Interviewer: What is the target?

Designer: A YozE family protein from Bacillota.

Interviewer: These are the starting sequences.

Target: MSNINFKTWLIEASKDNDKFIKLLKLMETDSNFPEDDGKDSILIYLRVKNAGPEIMAAFEEAWEEYTKSK

Binder, a 92-residue minibinder: NVLAGLSPKELDAAQARRLRIALRLLPFIKRLAKKIIGSNPALRKKFSEDKTEELIVDTVLDAIDLMENGLSDEEVLKKIMKKHIKKYVKNN

A model of the two together, with the target as the first chain:
């Protein structure tokens, strides 16, 4: 309840919001996505995957919403 | 270029290995950034939280290739990070 990780949060948040859909699709198709709540870990993952500016911007927005909900 | 000419399956495996190395280095590089920036008042003033995050990520990404070649010690990581610090200071 109070300690969900970012991936789990994003799945729930994306039910009513399609602005994160490309980020979510990347995360759902890649078993290597980090499971921890480290922003730095996720940024490194996205950079290693060469995610591109649209997905990077979506992540920054999603991360801000995630941290506000905790 | 190690990644050139790889099949999709081989590329995925190479990226997974690179990611594992990067995430292993991350705690060390975060601690190093806090030590270098935190011990120098001039750098504390220049490096916001966002700039420090950028420094850490850039340092990790540069270190991956060097650590794959067996260059894995704190002095190498300091050298890479100070290179990026110098660039930030010079460009501001």
């Amino acid at each position: 309840m109070s300690n969900i990780n970012f991936k789990t949060w994003l799945i729930e948040a994306s039910k009513d919001n399609d602005k994160f859909i490309k980020l979510l699709k990347l995360m759902e198709t890649d078993s290597n996505f980090p499971e921890d709540d480290g922003k730095d870990s996720i940024l490194i993952y996205l950079r290693v995957k060469n995610a591109g500016p649209e997905i990077m911007a979506a992540f920054e927005e999603a991360w801000e919403e995630y941290t506000k909900s905790k | 270029n190690v990644l050139a000419g790889l099949s999709p399956k081989e590329l995925d495996a190479a990226q997974a290995r690179r990611l594992r190395i990067a995430l292993r280095l991350l705690p060390f590089i975060k601690r190093l950034a806090k030590k270098i920036i935190g011990s120098n008042p001039a750098l504390r003033k220049k490096f916001s939280e966002d700039k420090t995050e950028e420094l850490i990520v850039d340092t990790v990404l540069d270190a991956i290739d060097l650590m794959e070649n067996g260059l894995s010690d704190e002095e190498v990581l300091k050298k890479i990070m100070k290179k990026h610090i110098k660039k930030y200071v010079k460009n501001n």

Where is the site?

Designer: The binder's first and third helices face the target's helical stretch from K39 to K49 and nearby loops. All structures and binding changes here are computed, and none is confirmed by measurement.

Interviewer: How does the binder mutation I64N alter the interaction?

Designer: It is predicted to leave it unaltered. I64 only grazes target V48 and asparagine makes no lasting contact, so there seems little to lose. The starting sequence remains the working design.

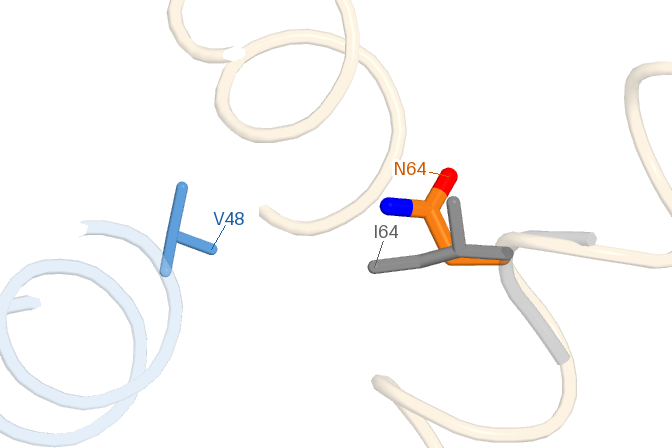
I64N near target V48, with the old side chain gray, the new one orange and target residues blue. Here and below, any dashes link polar atoms that lie close in one sampled model; the text goes by what most predictions agree on, which may be fewer bonds.

Interviewer: Does L26I with E53Q undermine the working design?

Designer: Yes, predicted binding falls. Isoleucine keeps leucine's contacts with target S41 and I44 but loses D40. Glutamine trades a salt bridge with target K39 for a hydrogen bond to D40. Either could be responsible, and neither is kept.

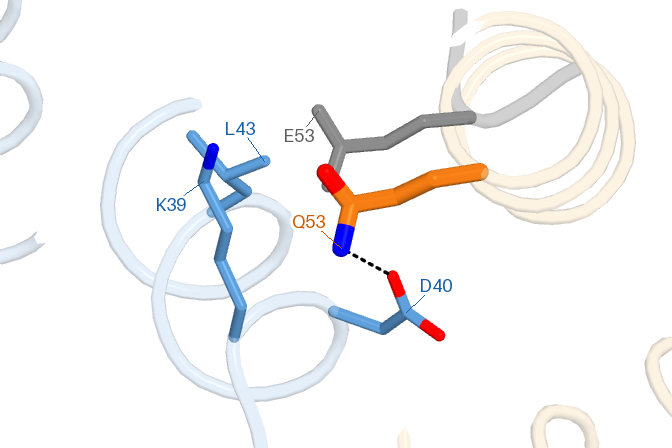
E53Q with target K39, D40 and L43.

Interviewer: Before I order D12E with D58I, does the pair hurt binding?

Designer: No, it's computed to be essentially neutral. Salt bridges from D12 to target K49 and from D58 to target R47 both disappear, suggesting they contribute little. The working design stands.

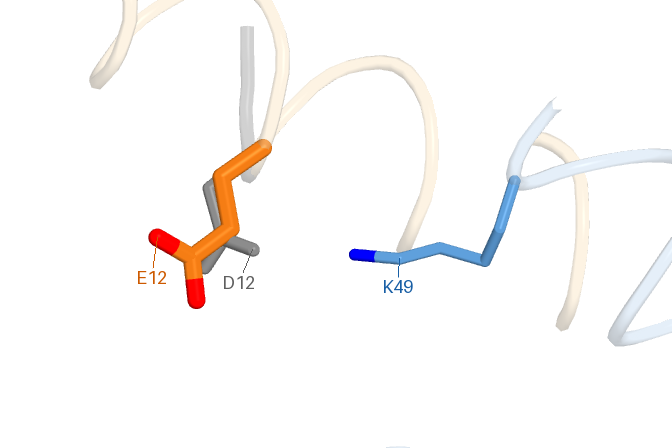
D12E with target K49.

Interviewer: How would you categorise E75K?

Designer: Affinity-neutral, by prediction. Neither side chain, on the binder's fourth helix, engages the target, which probably explains why reversing the charge matters so little. It isn't adopted.

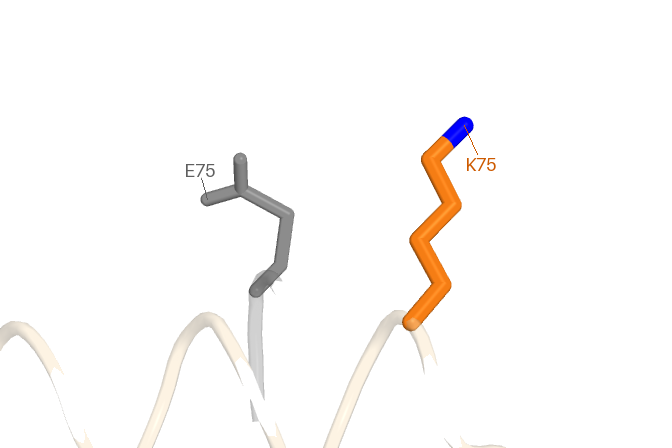
E75K, with the old binder laid onto the new pose and no target residue close enough to draw.

Interviewer: Briefly, how does E53R change binding?

Designer: It boosts predicted binding. Arginine, on the third helix, still lies against target K39 and L43 and adds D40. It replaces the K39 salt bridge with a like-charge neighbour, so the gain may come from its long side chain reaching acidic D40. This becomes the working design.

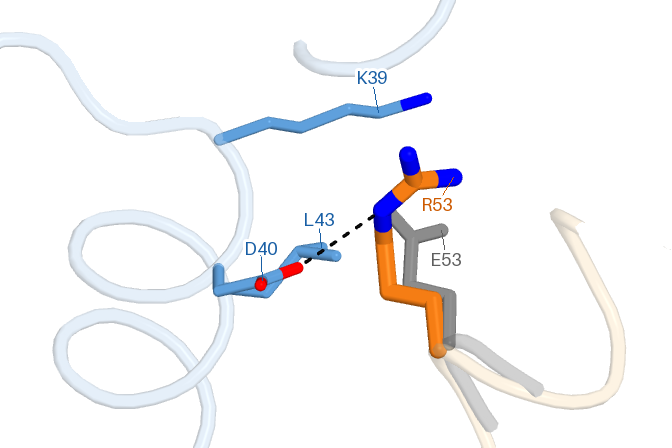
E53R with target K39, D40 and L43.

Interviewer: How does L61Q look for binding?

Designer: Very poor in the prediction. Leucine rests against target R47, whose stem is hydrocarbon despite its charged tip. With glutamine, no reliable complex emerges, suggesting this spot needs a nonpolar side chain. L61 stays.

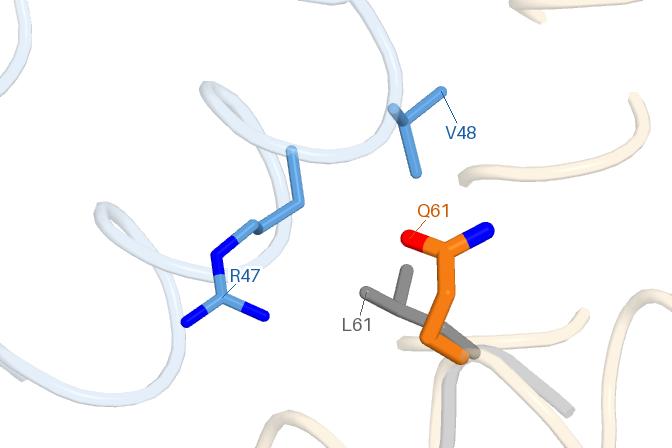
L61Q with target R47 and V48.

Interviewer: What do R53Y and V60K together do to the interaction?

Designer: The modelled interaction is greatly diminished, and the binder's placement becomes uncertain. V60 normally touches target I44, a hydrophobic partner ill suited to lysine's charge, but losing R53 could also matter. Both mutations are dropped.

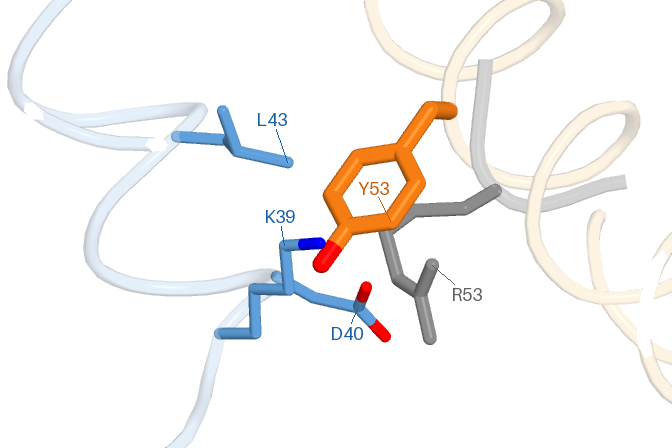
R53Y with target K39, D40 and L43, the variant laid onto the earlier design's pose.

Interviewer: Does K30L undermine what the working design does well?

Designer: Yes, severely, according to the prediction. K30, on the first helix, forms a salt bridge with target D40. Leucine cannot, and the candidate has no dependable docking position. That charge pair looks important, and lysine stays.

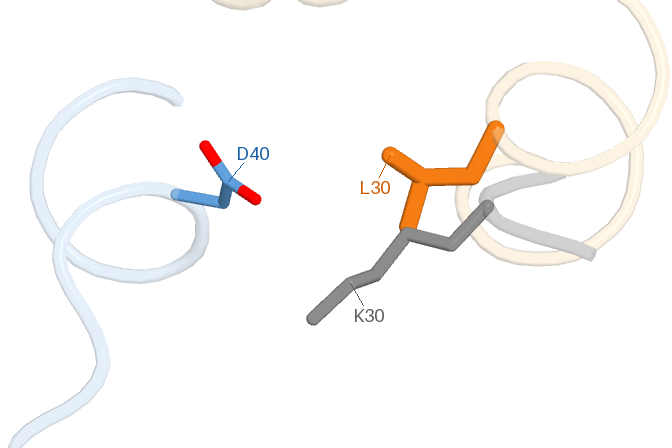
K30L with target D40.

Interviewer: Would ordering R18K cost me any binding?

Designer: No, it's expected to be neutral. Both side chains are positive and merely brush target V48, so the interface hardly changes. R18 remains.

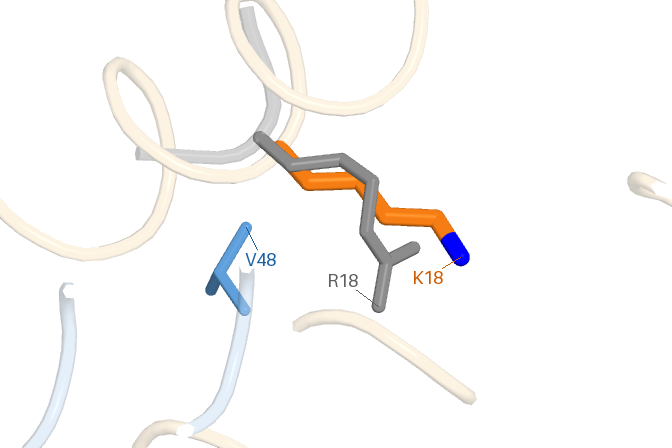
R18K with target V48.

Interviewer: Which category fits K51L with L61M?

Designer: Predicted affinity-neutral. Position 51 has no stable target contact either way. Methionine at 61 extends from target R47 to V48, and binder V57 picks up R47, but the extra packing brings no clear gain. The pair is set aside.

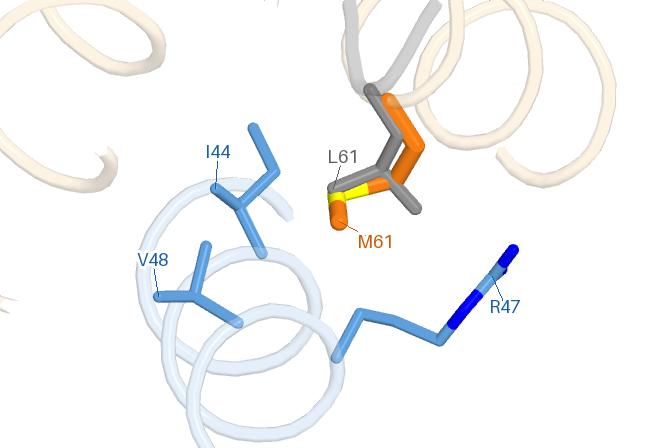
L61M with target I44, R47 and V48.

Interviewer: What does L23M with L61M do?

Designer: It boosts computed binding. M23 keeps leucine's contact with target S41 and adds hydrophobic I44. M61 again spans R47 and V48, while binder L19 gains V48 and V57 gains R47. The previous candidate hints that L23M matters, but neither mutation appears alone. Both enter the working design.

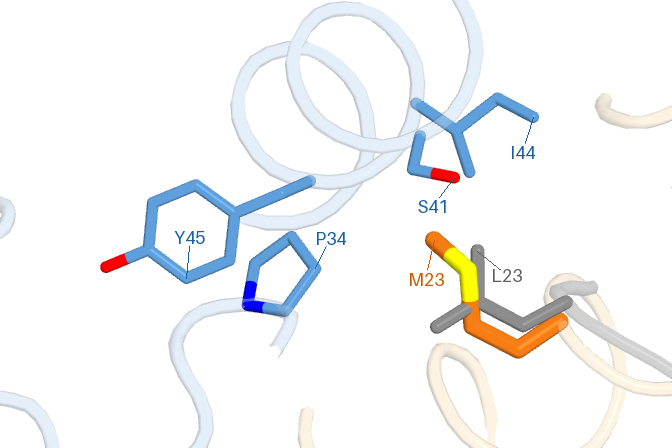
L23M with target P34, S41, I44 and Y45.

Interviewer: How does L19M with M61I look?

Designer: Unremarkable, with predicted binding unchanged. Position 19 keeps target Y45 and V48 while exchanging N32 for P34. Isoleucine at 61 holds target R47 but gives up V48. Similar-sized hydrophobic residues seem tolerated, at least together. The working design keeps L19 and M61.

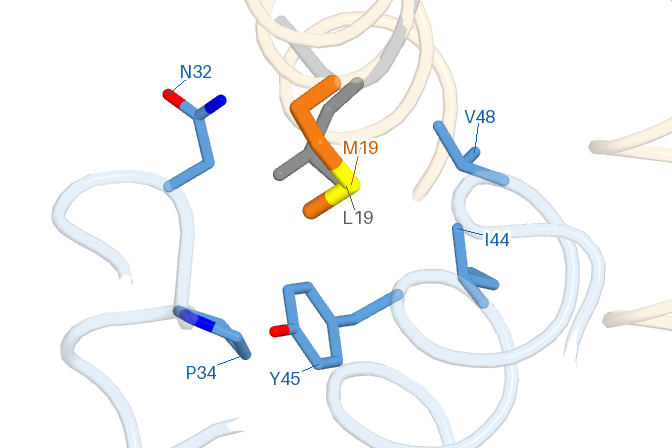
L19M with target N32, P34, I44, Y45 and V48.

Interviewer: How does M61W alter the interaction?

Designer: It is sharply diminished in the model. Tryptophan touches target R47 and V48 just as methionine does, and binder Q15 even gains a hydrogen bond to the V48 backbone. The contacts don't explain the drop, though the ring may be too bulky. M61 stays.

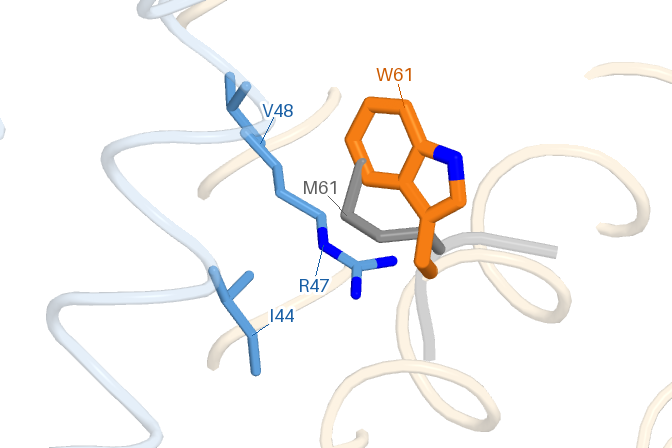
M61W with target I44, R47 and V48.

Interviewer: Does L19V with M61A undermine the working design?

Designer: Yes, predicted binding suffers badly, with no trustworthy arrangement of the complex. Both mutations shorten side chains that meet target V48, with L19 also covering N32 and Y45, and M61 covering R47. Lost packing is plausible, though I can't divide the blame. Neither is kept.

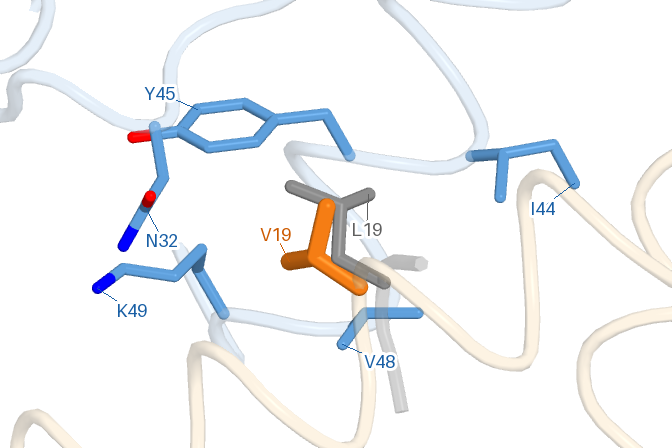
L19V with target N32, I44, Y45, V48 and K49.

Interviewer: Before K30R goes on the order sheet, does it hurt binding?

Designer: No, it's predicted to help. Lysine pairs with target D40 alone, whereas arginine bridges both D36 and D40, probably because its broad charged tip can serve two carboxylates. R30 joins the working design.

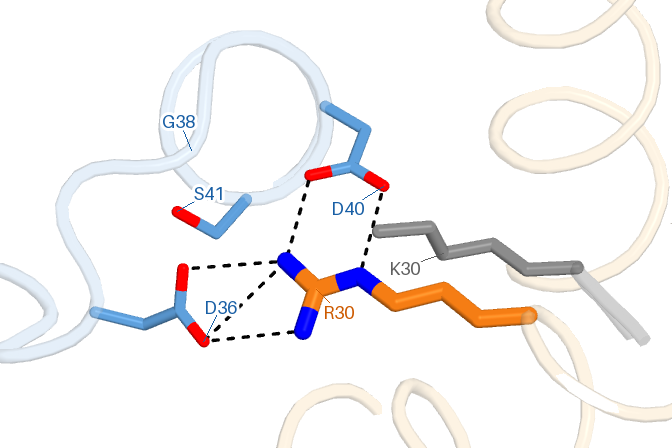
K30R with target D36, G38, D40 and S41.

Interviewer: How do you categorise R30S?

Designer: Strongly affinity-reducing, as modelled. Short, uncharged serine loses both salt bridges and only skims target D40. Together with the leucine result, this suggests that the position needs positive charge and reach. R30 stays.

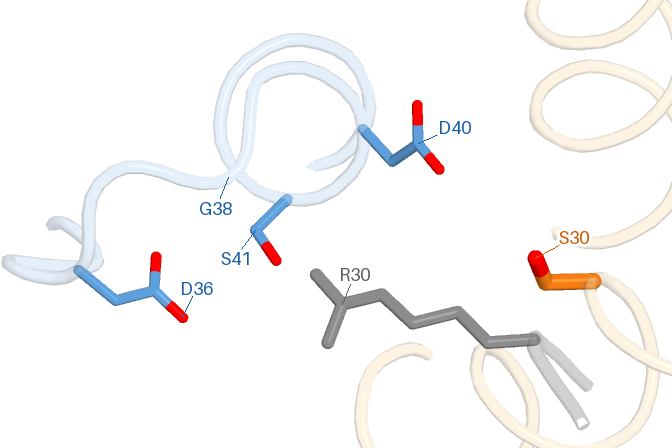
R30S with target D36, G38, D40 and S41.

Interviewer: Briefly, how does A16L change binding?

Designer: It heavily erodes predicted binding. Like alanine, leucine scarcely meets target N32, but its neighbours shift. Binder L11 gains target N32, Y45 and K49, while L19 loses N32 and Q15 loses its hydrogen bond and packing with K49. The added bulk may disturb how the first helix sits. A16 stays.

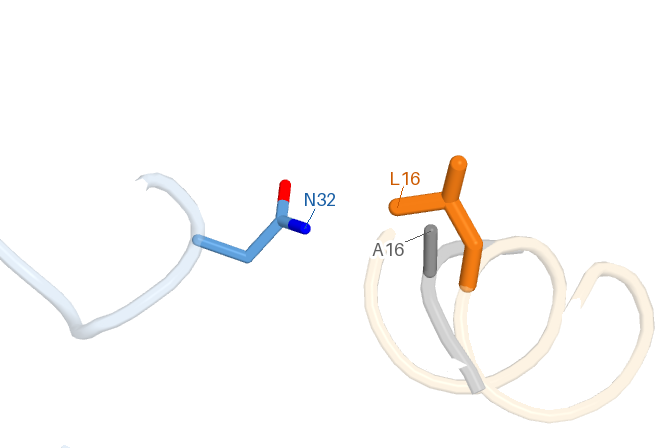
A16L with target N32.

Interviewer: Which design is best overall?

Designer: The one carrying L23M, K30R, E53R and L61M. Its predicted binding is far better than the starting design's, and its interface is modelled with confidence.

Final binder: NVLAGLSPKELDAAQARRLRIAMRLLPFIRRLAKKIIGSNPALRKKFSEDKTRELIVDTVMDAIDLMENGLSDEEVLKKIMKKHIKKYVKNN

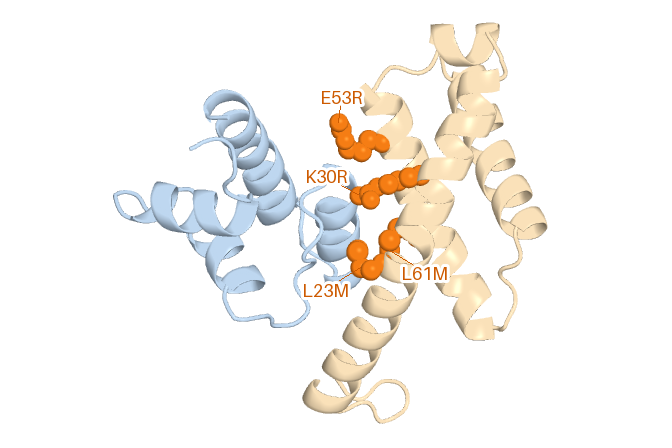
The whole final complex, with the target pale blue, the binder pale orange and side chains that differ from the start as orange spheres.

Interviewer: So what does this target want from a binder?

Designer: The predictions favor hydrophobic packing along the target's helix, with positive charge at its acidic end. Binder L19, M23, L26, V57, V60 and M61 cover the surface around target I44, Y45, R47 and V48. Position 61 suits a medium-sized nonpolar residue such as methionine or leucine, and fares badly with glutamine or tryptophan. Arginine is favored at 30, pairing with target D36 and D40, and at 53, lying across target K39, D40 and L43.

They argue against removing the charge at 30, enlarging A16 to leucine, shrinking 19 and 61 together, or combining R53Y with V60K. The substitutions tried at binder positions 12, 18, 51, 58, 64 and 75 make little predicted difference, even where salt bridges are lost, so each charge pair needs judging in its own surroundings.